# Nanobody mutations at a mixed acidic and nonpolar site

The site combines glutamates, nonpolar side chains and glycine-rich loops, so a binder must cover hydrophobic surface without stranding polar groups. It belongs to a bacterial S-adenosyl-L-methionine hydroxide adenosyltransferase C-terminal domain-containing protein. All structures and effects described here come from computation, not experiment.

Target: MHWSSVREAHGAVAGTVLHVDRFGNLVTSIRAEAFESFGAVSVRLAGRALPFVGTYGDLTPGQAGALVGGSGRLEIAVREGSAAARLRARRGTPVVVSRSSPVRRVRRRP

Starting nanobody: QVQLVESGGGSVQAGGSLRLSCAASGYIYSIRSMAWFRQAPGKGDERVAVIGRYSGKTNYADSVKGRFTISQDNAKNTVYLQMNSLKPEDTALYYCASAPFSSPGGGFDNWGQGTQVTVSS

Co-folded model of the target and the binder:
């Protein structure tokens, strides 16, 4: 089943990889507006946690991460490599964005 | 990494209008929301209006509701503040700010230098 729509529940949004671009980046079905209200986010691709970064330059060479790109969608990239190859991901691979967990050592009260 | 430049400030009589612009450059995709703040003489900062970069959702301070409108032209990476029915108490330094997706709690971490608005009675 392909997730052509985005589901949101309890600070999480689920979607899928739509396509692999010519750089090997994964373009997902999750539009930036779907998690805009979350504040800080965490990303899982097929259950694998990925760091969320501001730009490609925030990644170290070979590191995989998630970001918002020119598509206006959540994208997944590997600096100096192919995300599709590195993560063995393709169209239909599930992806989830959720609110970032608080720092485990100290939990701030509201 | 994101630079913000305001323009459009000036002097007007009460009841007049002004439109402020805030041009963003750099890696703009990281911007989650944009806002206009103002600082009046002898007062602290007030968040005047906020717009979500991707959703377009807006929020306003009670003091400006019905008079000010925030908008954006994402093709130009520019956010506007249309200020109508201006009052002397709207006199302030107006500045724009951006909040990135990566900021915990959604804080604004990037600021322009500001543009002065002066409303005379």
């Amino acid at each position: 089943m392909h997730w052509s729509s985005v589901r949101e529940a309890h600070g999480a949004v689920a979607g899928t990889v739509l396509h692999v671009d010519r750089f090997g980046n994964l373009v997902t079905s999750i539009r930036a507006e779907a998690f805009e209200s979350f504040g800080a986010v965490s990303v899982r691709l097929a259950g694998r946690a990925l760091p969320f970064v501001g730009t490609y330059g925030d990644l170290t060479p070979g590191q995989a991460g998630a970001l918002v790109g020119g598509s206006g969608r959540l994208e997944i990239a590997v600096r100096e490599g192919s995300a599709a190859a590195r993560l063995r991901a393709r169209r239909g691979t599930p992806v989830v964005v959720s609110r970032s967990s608080p720092v485990r050592r100290v939990r701030r009260r509201p | 990494q994101v630079q913000l430049v305001e323009s459009g400030g000036g002097s007007v009589q009460a009841g007049g209008s002004l439109r402020l612009s805030c041009a963003a450059s750099g890696y703009i995709y990281s911007i989650r929301s944009m806002a206009w703040f103002r600082q009046a003489p002898g007062k602290g900062d007030e968040r005047v209006a906020v717009i979500g970069r991707y959703s377009g959702k807006t929020n306003y301070a009670d003091s400006v509701k019905g008079r000010f409108t925030i908008s954006q032209d994402n093709a130009k990476n520019t956010v506007y503040l249309q200020m109508n029915s201006l009052k002397p108490e709207d006199t302030a330094l107006y500045y724009c700010a951006s909040a990135p997706f990566s900021s915990p709690g959604g804080g604004f971490d990037n600021w322009g230098q500001g543009t002065q608005v002066t409303v005379s009675s």

Numbering is sequential along each chain and follows no antibody scheme. Every mutation is in the binder, and each variant is made from and compared with the reference, the best design so far.

## Tyr54 to Arg

Tyr54 to Arg is expected to weaken binding greatly. In CDR2, Tyr54 rests on target Ala32 and Glu33 while its backbone hydrogen-bonds to target Glu36. The variant has no reliable pose, suggesting that a positive charge near these glutamates cannot replace the ring's packing.

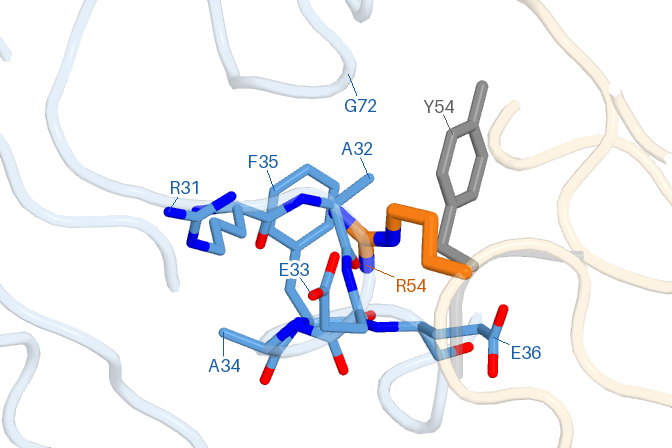
Tyr54 to Arg overlaid on the reference pose near target Ala32, Glu33 and Glu36, with the old side chain gray, the new one orange and target residues blue. Each close-up shows one of several predicted models, with close polar atoms joined by dashes; only those that persist from model to model count as bonds in the text.

## Tyr27 to Val

The predicted effect of Tyr27 to Val is, in a word, neutral. In CDR1, Tyr27 contacts target Gly54 and Thr55 and hydrogen-bonds to the backbone of target Val68. Valine keeps only the Thr55 contact, so the others appear dispensable here. The reference retains tyrosine.

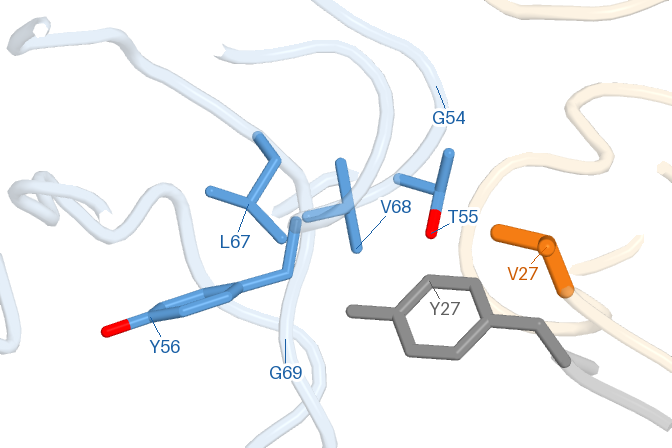
Tyr27 to Val beside target Gly54, Thr55 and Val68.

## Arg32 to Glu, Tyr54 to Asp and Ser103 to Leu

This triple variant is predicted to associate far less readily than the reference, and its pose is uncertain. CDR1 Arg32 originally lies against target Glu36, while CDR3 Ser103 grazes target Ala40. Placing carboxylates at binder positions 32 and 54 plausibly repels the target glutamates, although no mutation is isolated.

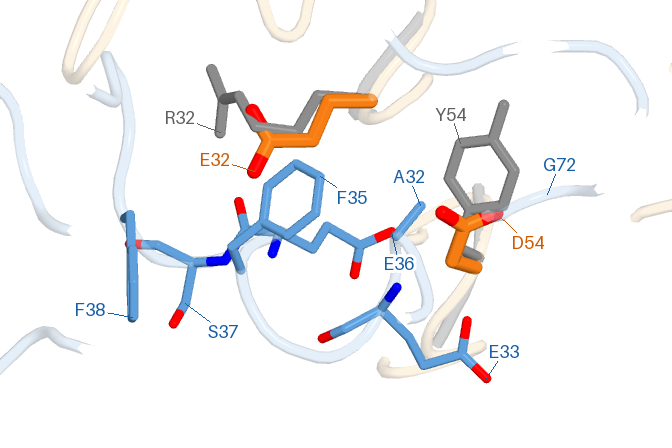
Arg32 to Glu and Tyr54 to Asp overlaid on the reference pose near target Glu33 and Glu36.

## Tyr29 to Phe, Arg32 to Tyr and Pro104 to Ser

With these mutations, the modelled association is much weaker than in the reference. Beforehand, CDR1 Tyr29 covers target Gly69 and Gly70, and CDR3 Pro104 brushes target Ala40. No dependable pose emerges. A rigid ring replacing Arg32 may fit poorly beside target Glu36, but the three effects cannot be separated.

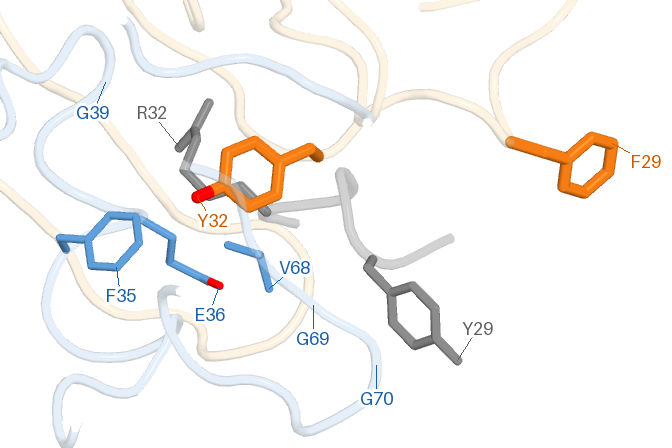
Tyr29 to Phe and Arg32 to Tyr near target Glu36, Gly69 and Gly70.

## Tyr29 to Phe, Tyr54 to Lys and Phe101 to Met

This variant's affinity is estimated to be far below that of the reference, with no settled pose. CDR3 Phe101 normally nestles among target Ala32, Phe35, Glu36, Phe52 and Val68. Flexible chains at binder positions 54 and 101 may fill this largely nonpolar area less well than rings.

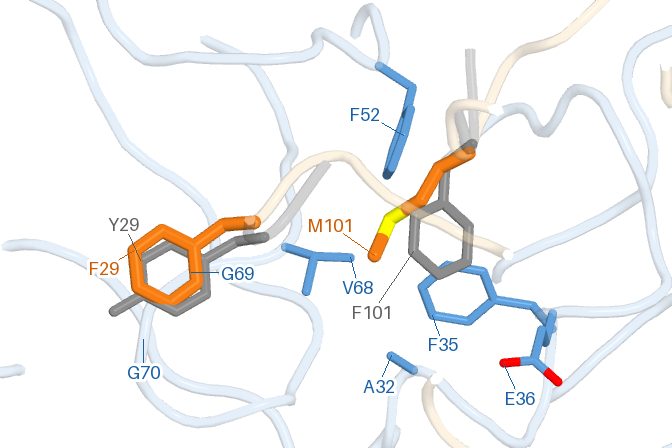
Tyr29 to Phe and Phe101 to Met overlaid on the reference pose near target Phe35, Phe52 and Gly69.

## Ser102 to Ile

If Ser102 becomes Ile, binding is likely to be much poorer. This CDR3 serine only skims target Phe52, and isoleucine leaves the complex without a credible pose. Although the neighbor is hydrophobic, a branched side chain may crowd the loop.

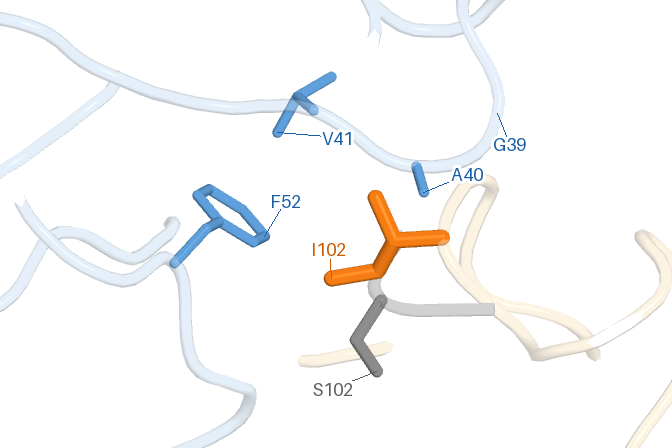
Ser102 to Ile overlaid on the reference pose near target Val41 and Phe52.

## Ser103 to Gly

Ser103 to Gly is expected to weaken binding, and the pose becomes uncertain. The serine's marginal contact with target Ala40 does not explain this. Glycine may make CDR3 too flexible.

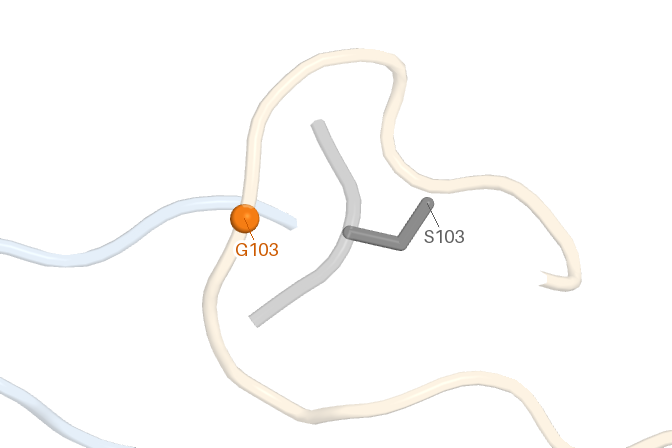
Ser103 to Gly, with no target residue close enough to draw.

## Gly106 to Ala

In a word, the prediction for Gly106 to Ala is better. The glycine lies at the fringe of target Gly39, and alanine makes no persistent contact, so contacts do not explain the gain. The methyl group may restrain CDR3. This variant becomes the reference.

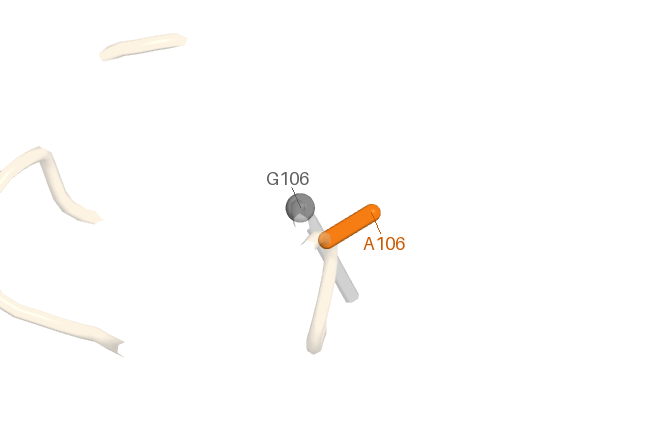
Gly106 to Ala, with no target residue close enough to draw.

## Arg32 to Asn, Phe101 to His and Ser102 to Met

This combination is predicted to associate much less readily than the reference and cannot be placed reliably. Histidine brings polarity to the hydrophobic patch that Phe101 occupies, and methionine adds bulk beside target Phe52. Either could contribute, as could losing the contact of Arg32 with target Glu36.

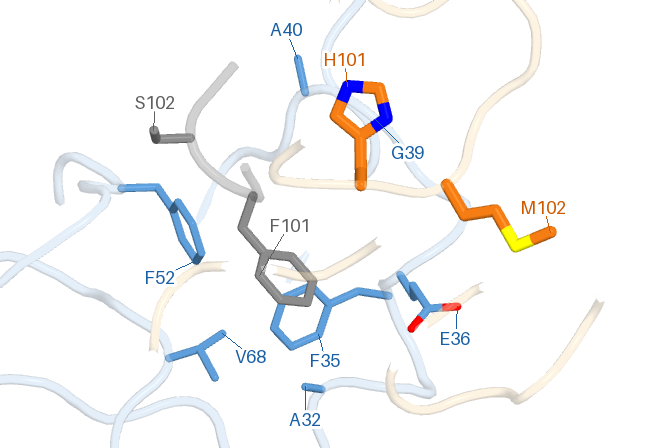
Phe101 to His and Ser102 to Met overlaid on the reference pose near target Phe35, Phe52 and Val68.

## Arg32 to Asn

With Arg32 to Asn alone, modelled binding is far weaker than in the reference. The arginine's packing against target Glu36 gives way to an unresolved pose. In this background, its length or positive charge appears to matter.

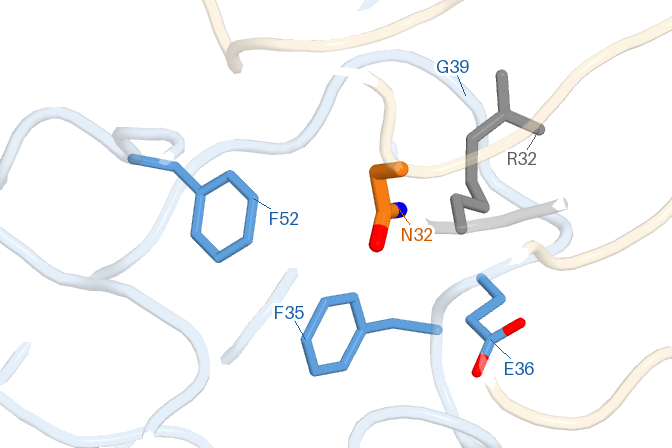
Arg32 to Asn near target Phe35 and Glu36.

## Tyr27 to His, Gly52 to Glu and Arg53 to Lys

The affinity of this variant is estimated to be much lower than that of the reference, and no trustworthy pose results. In CDR2, Gly52 sits just within reach of target Glu36, to which the Arg53 backbone hydrogen-bonds. Glutamate could add both crowding and repulsion there, though the other mutations may share responsibility.

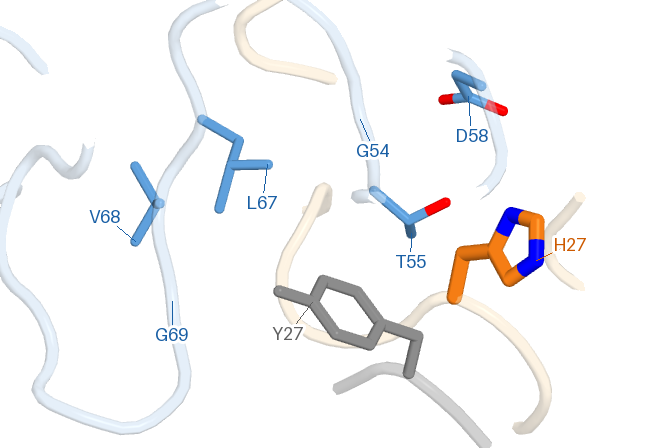
Tyr27 to His near target Gly54, Thr55 and Val68.

## Arg32 to Ala, Tyr54 to Gln and Gly105 to Ser

If these mutations are made, binding is likely to be far poorer, with the pose in doubt. They remove the arginine beside target Glu36 and the ring that now spans target Ala32, Glu33 and Val68. CDR3 Gly105 only grazes target Gly39 and Ala40, so lost packing at the other two positions is a plausible cause.

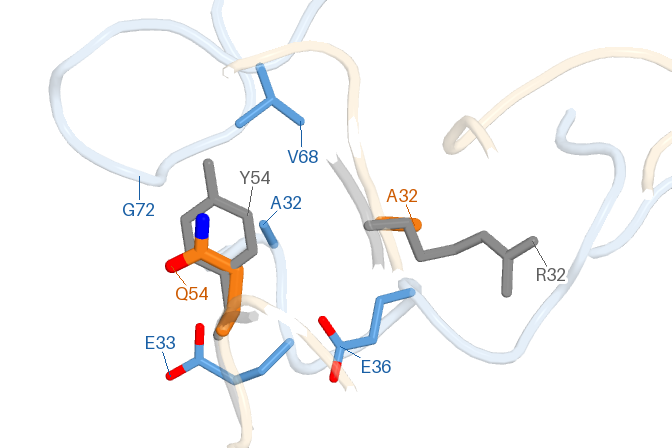
Arg32 to Ala and Tyr54 to Gln near target Ala32, Glu33 and Glu36.

## Tyr54 to Met, Pro104 to Gly and Gly105 to Tyr

These mutations together are expected to weaken binding sharply. The pose shifts, and Met54 keeps target Glu33 and the backbone bond to target Glu36 but loses target Ala32 and Val68. Binder Gly104 forms a backbone hydrogen bond with target Val103, while binder Tyr105 replaces Pro104 against target Arg105. These new contacts apparently do not compensate.

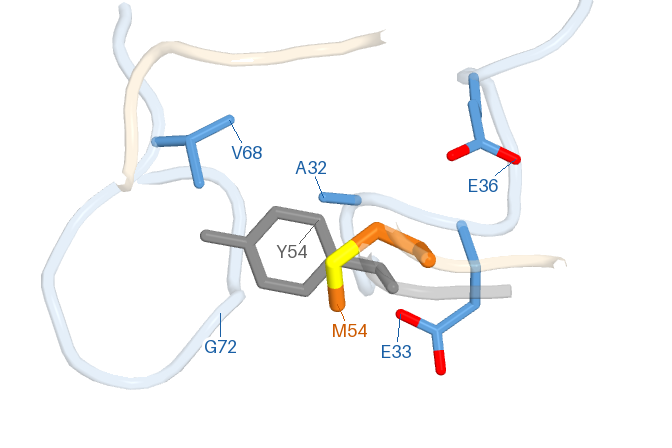
Tyr54 to Met near target Ala32, Glu33 and Val68.

## Tyr29 to Phe, Arg32 to Asn and Ala99 to Arg

Taken together, these mutations are predicted to be better, and the variant becomes the reference. Phe29 still covers target Gly69 and Gly70, while Asn32 hydrogen-bonds to the target Glu36 backbone. Binder Ser102 now packs against target Phe52. CDR3 position 99 has no lasting target contact before or after.

Asn32 alone is strongly unfavorable in the same background, so its effect depends on one or both companions. Arg99 might restore the lost positive charge or reshape CDR3, but its role is not isolated.

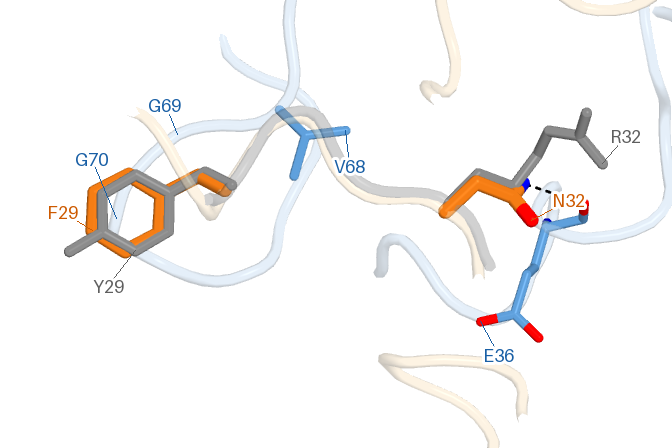
Tyr29 to Phe and Arg32 to Asn near target Glu36, Gly69 and Gly70.

## Tyr27 to Met, Asn32 to Asp and Ser102 to Tyr

This variant is predicted to associate far less readily than the reference and lacks a convincing pose. Met27 cannot repeat the tyrosine's hydrogen bond to target Val68, although valine's earlier neutrality argues against that explanation. More plausibly, Asp32 puts negative charge beside target Glu36, or Tyr102 crowds target Phe52 and Val53, where serine fits.

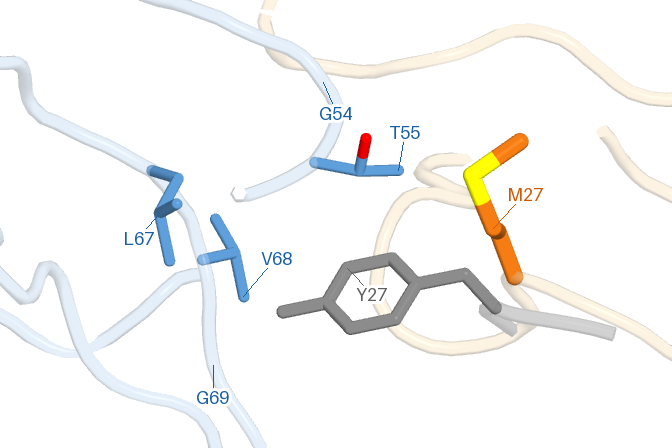
Tyr27 to Met overlaid on the reference pose near target Thr55 and Val68.

## Pro104 to Ser

With Pro104 to Ser, modelled binding is stronger than in the reference. Proline packs against target Ala40, whereas serine only brushes target Ala40 and Val103. The pose shifts, and binder Ser102 trades its contacts with target Phe52 and Val53 for a backbone-to-backbone hydrogen bond with target Val41. Removing the proline may free CDR3 to meet this strand. The mutation, earlier part of an unfavorable combination, is retained.

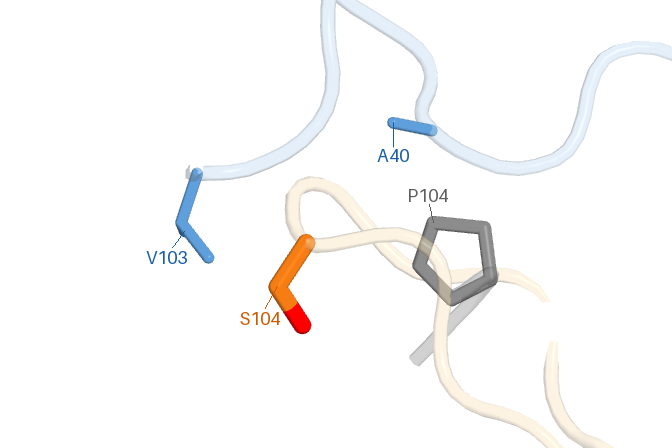
Pro104 to Ser near target Ala40 and Val103, with the old binder overlaid on the new pose.

## The resulting design and the site's preferences

The best design carries Tyr29 to Phe, Arg32 to Asn, Ala99 to Arg, Pro104 to Ser and Gly106 to Ala. It is predicted to bind far better than the starting nanobody, with a confidently modelled interface.

Final nanobody: QVQLVESGGGSVQAGGSLRLSCAASGYIFSINSMAWFRQAPGKGDERVAVIGRYSGKTNYADSVKGRFTISQDNAKNTVYLQMNSLKPEDTALYYCASRPFSSSGAGFDNWGQGTQVTVSS

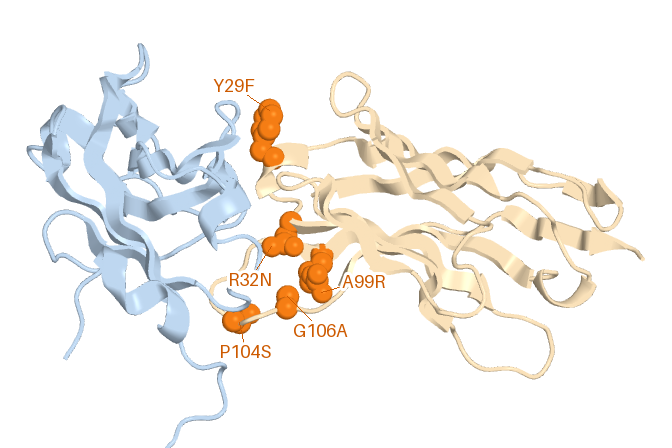
The final complex, with the target pale blue, the binder pale orange and the mutated side chains as orange spheres.

The predictions favor aromatic rings at binder positions 54 and 101, covering the surface around target Ala32, Phe35 and Val68, although Phe101 is never varied alone. Target Glu36 is the polar anchor, engaged by the binder's Tyr54 backbone, Ser55 and Asn32. That asparagine is favored only in the company of Phe29 and Arg99; without them, arginine is preferred. In CDR1, a ring at position 29 covers the target's glycine pair, while position 27 tolerates valine.

In CDR3, the predictions favor small side chains: serines at 102 to 104 and alanine at 106. They argue against bulk at 102, glycine at 103, replacing the ring at 54 and, on evidence from combined mutations only, acidic residues near target Glu33 and Glu36.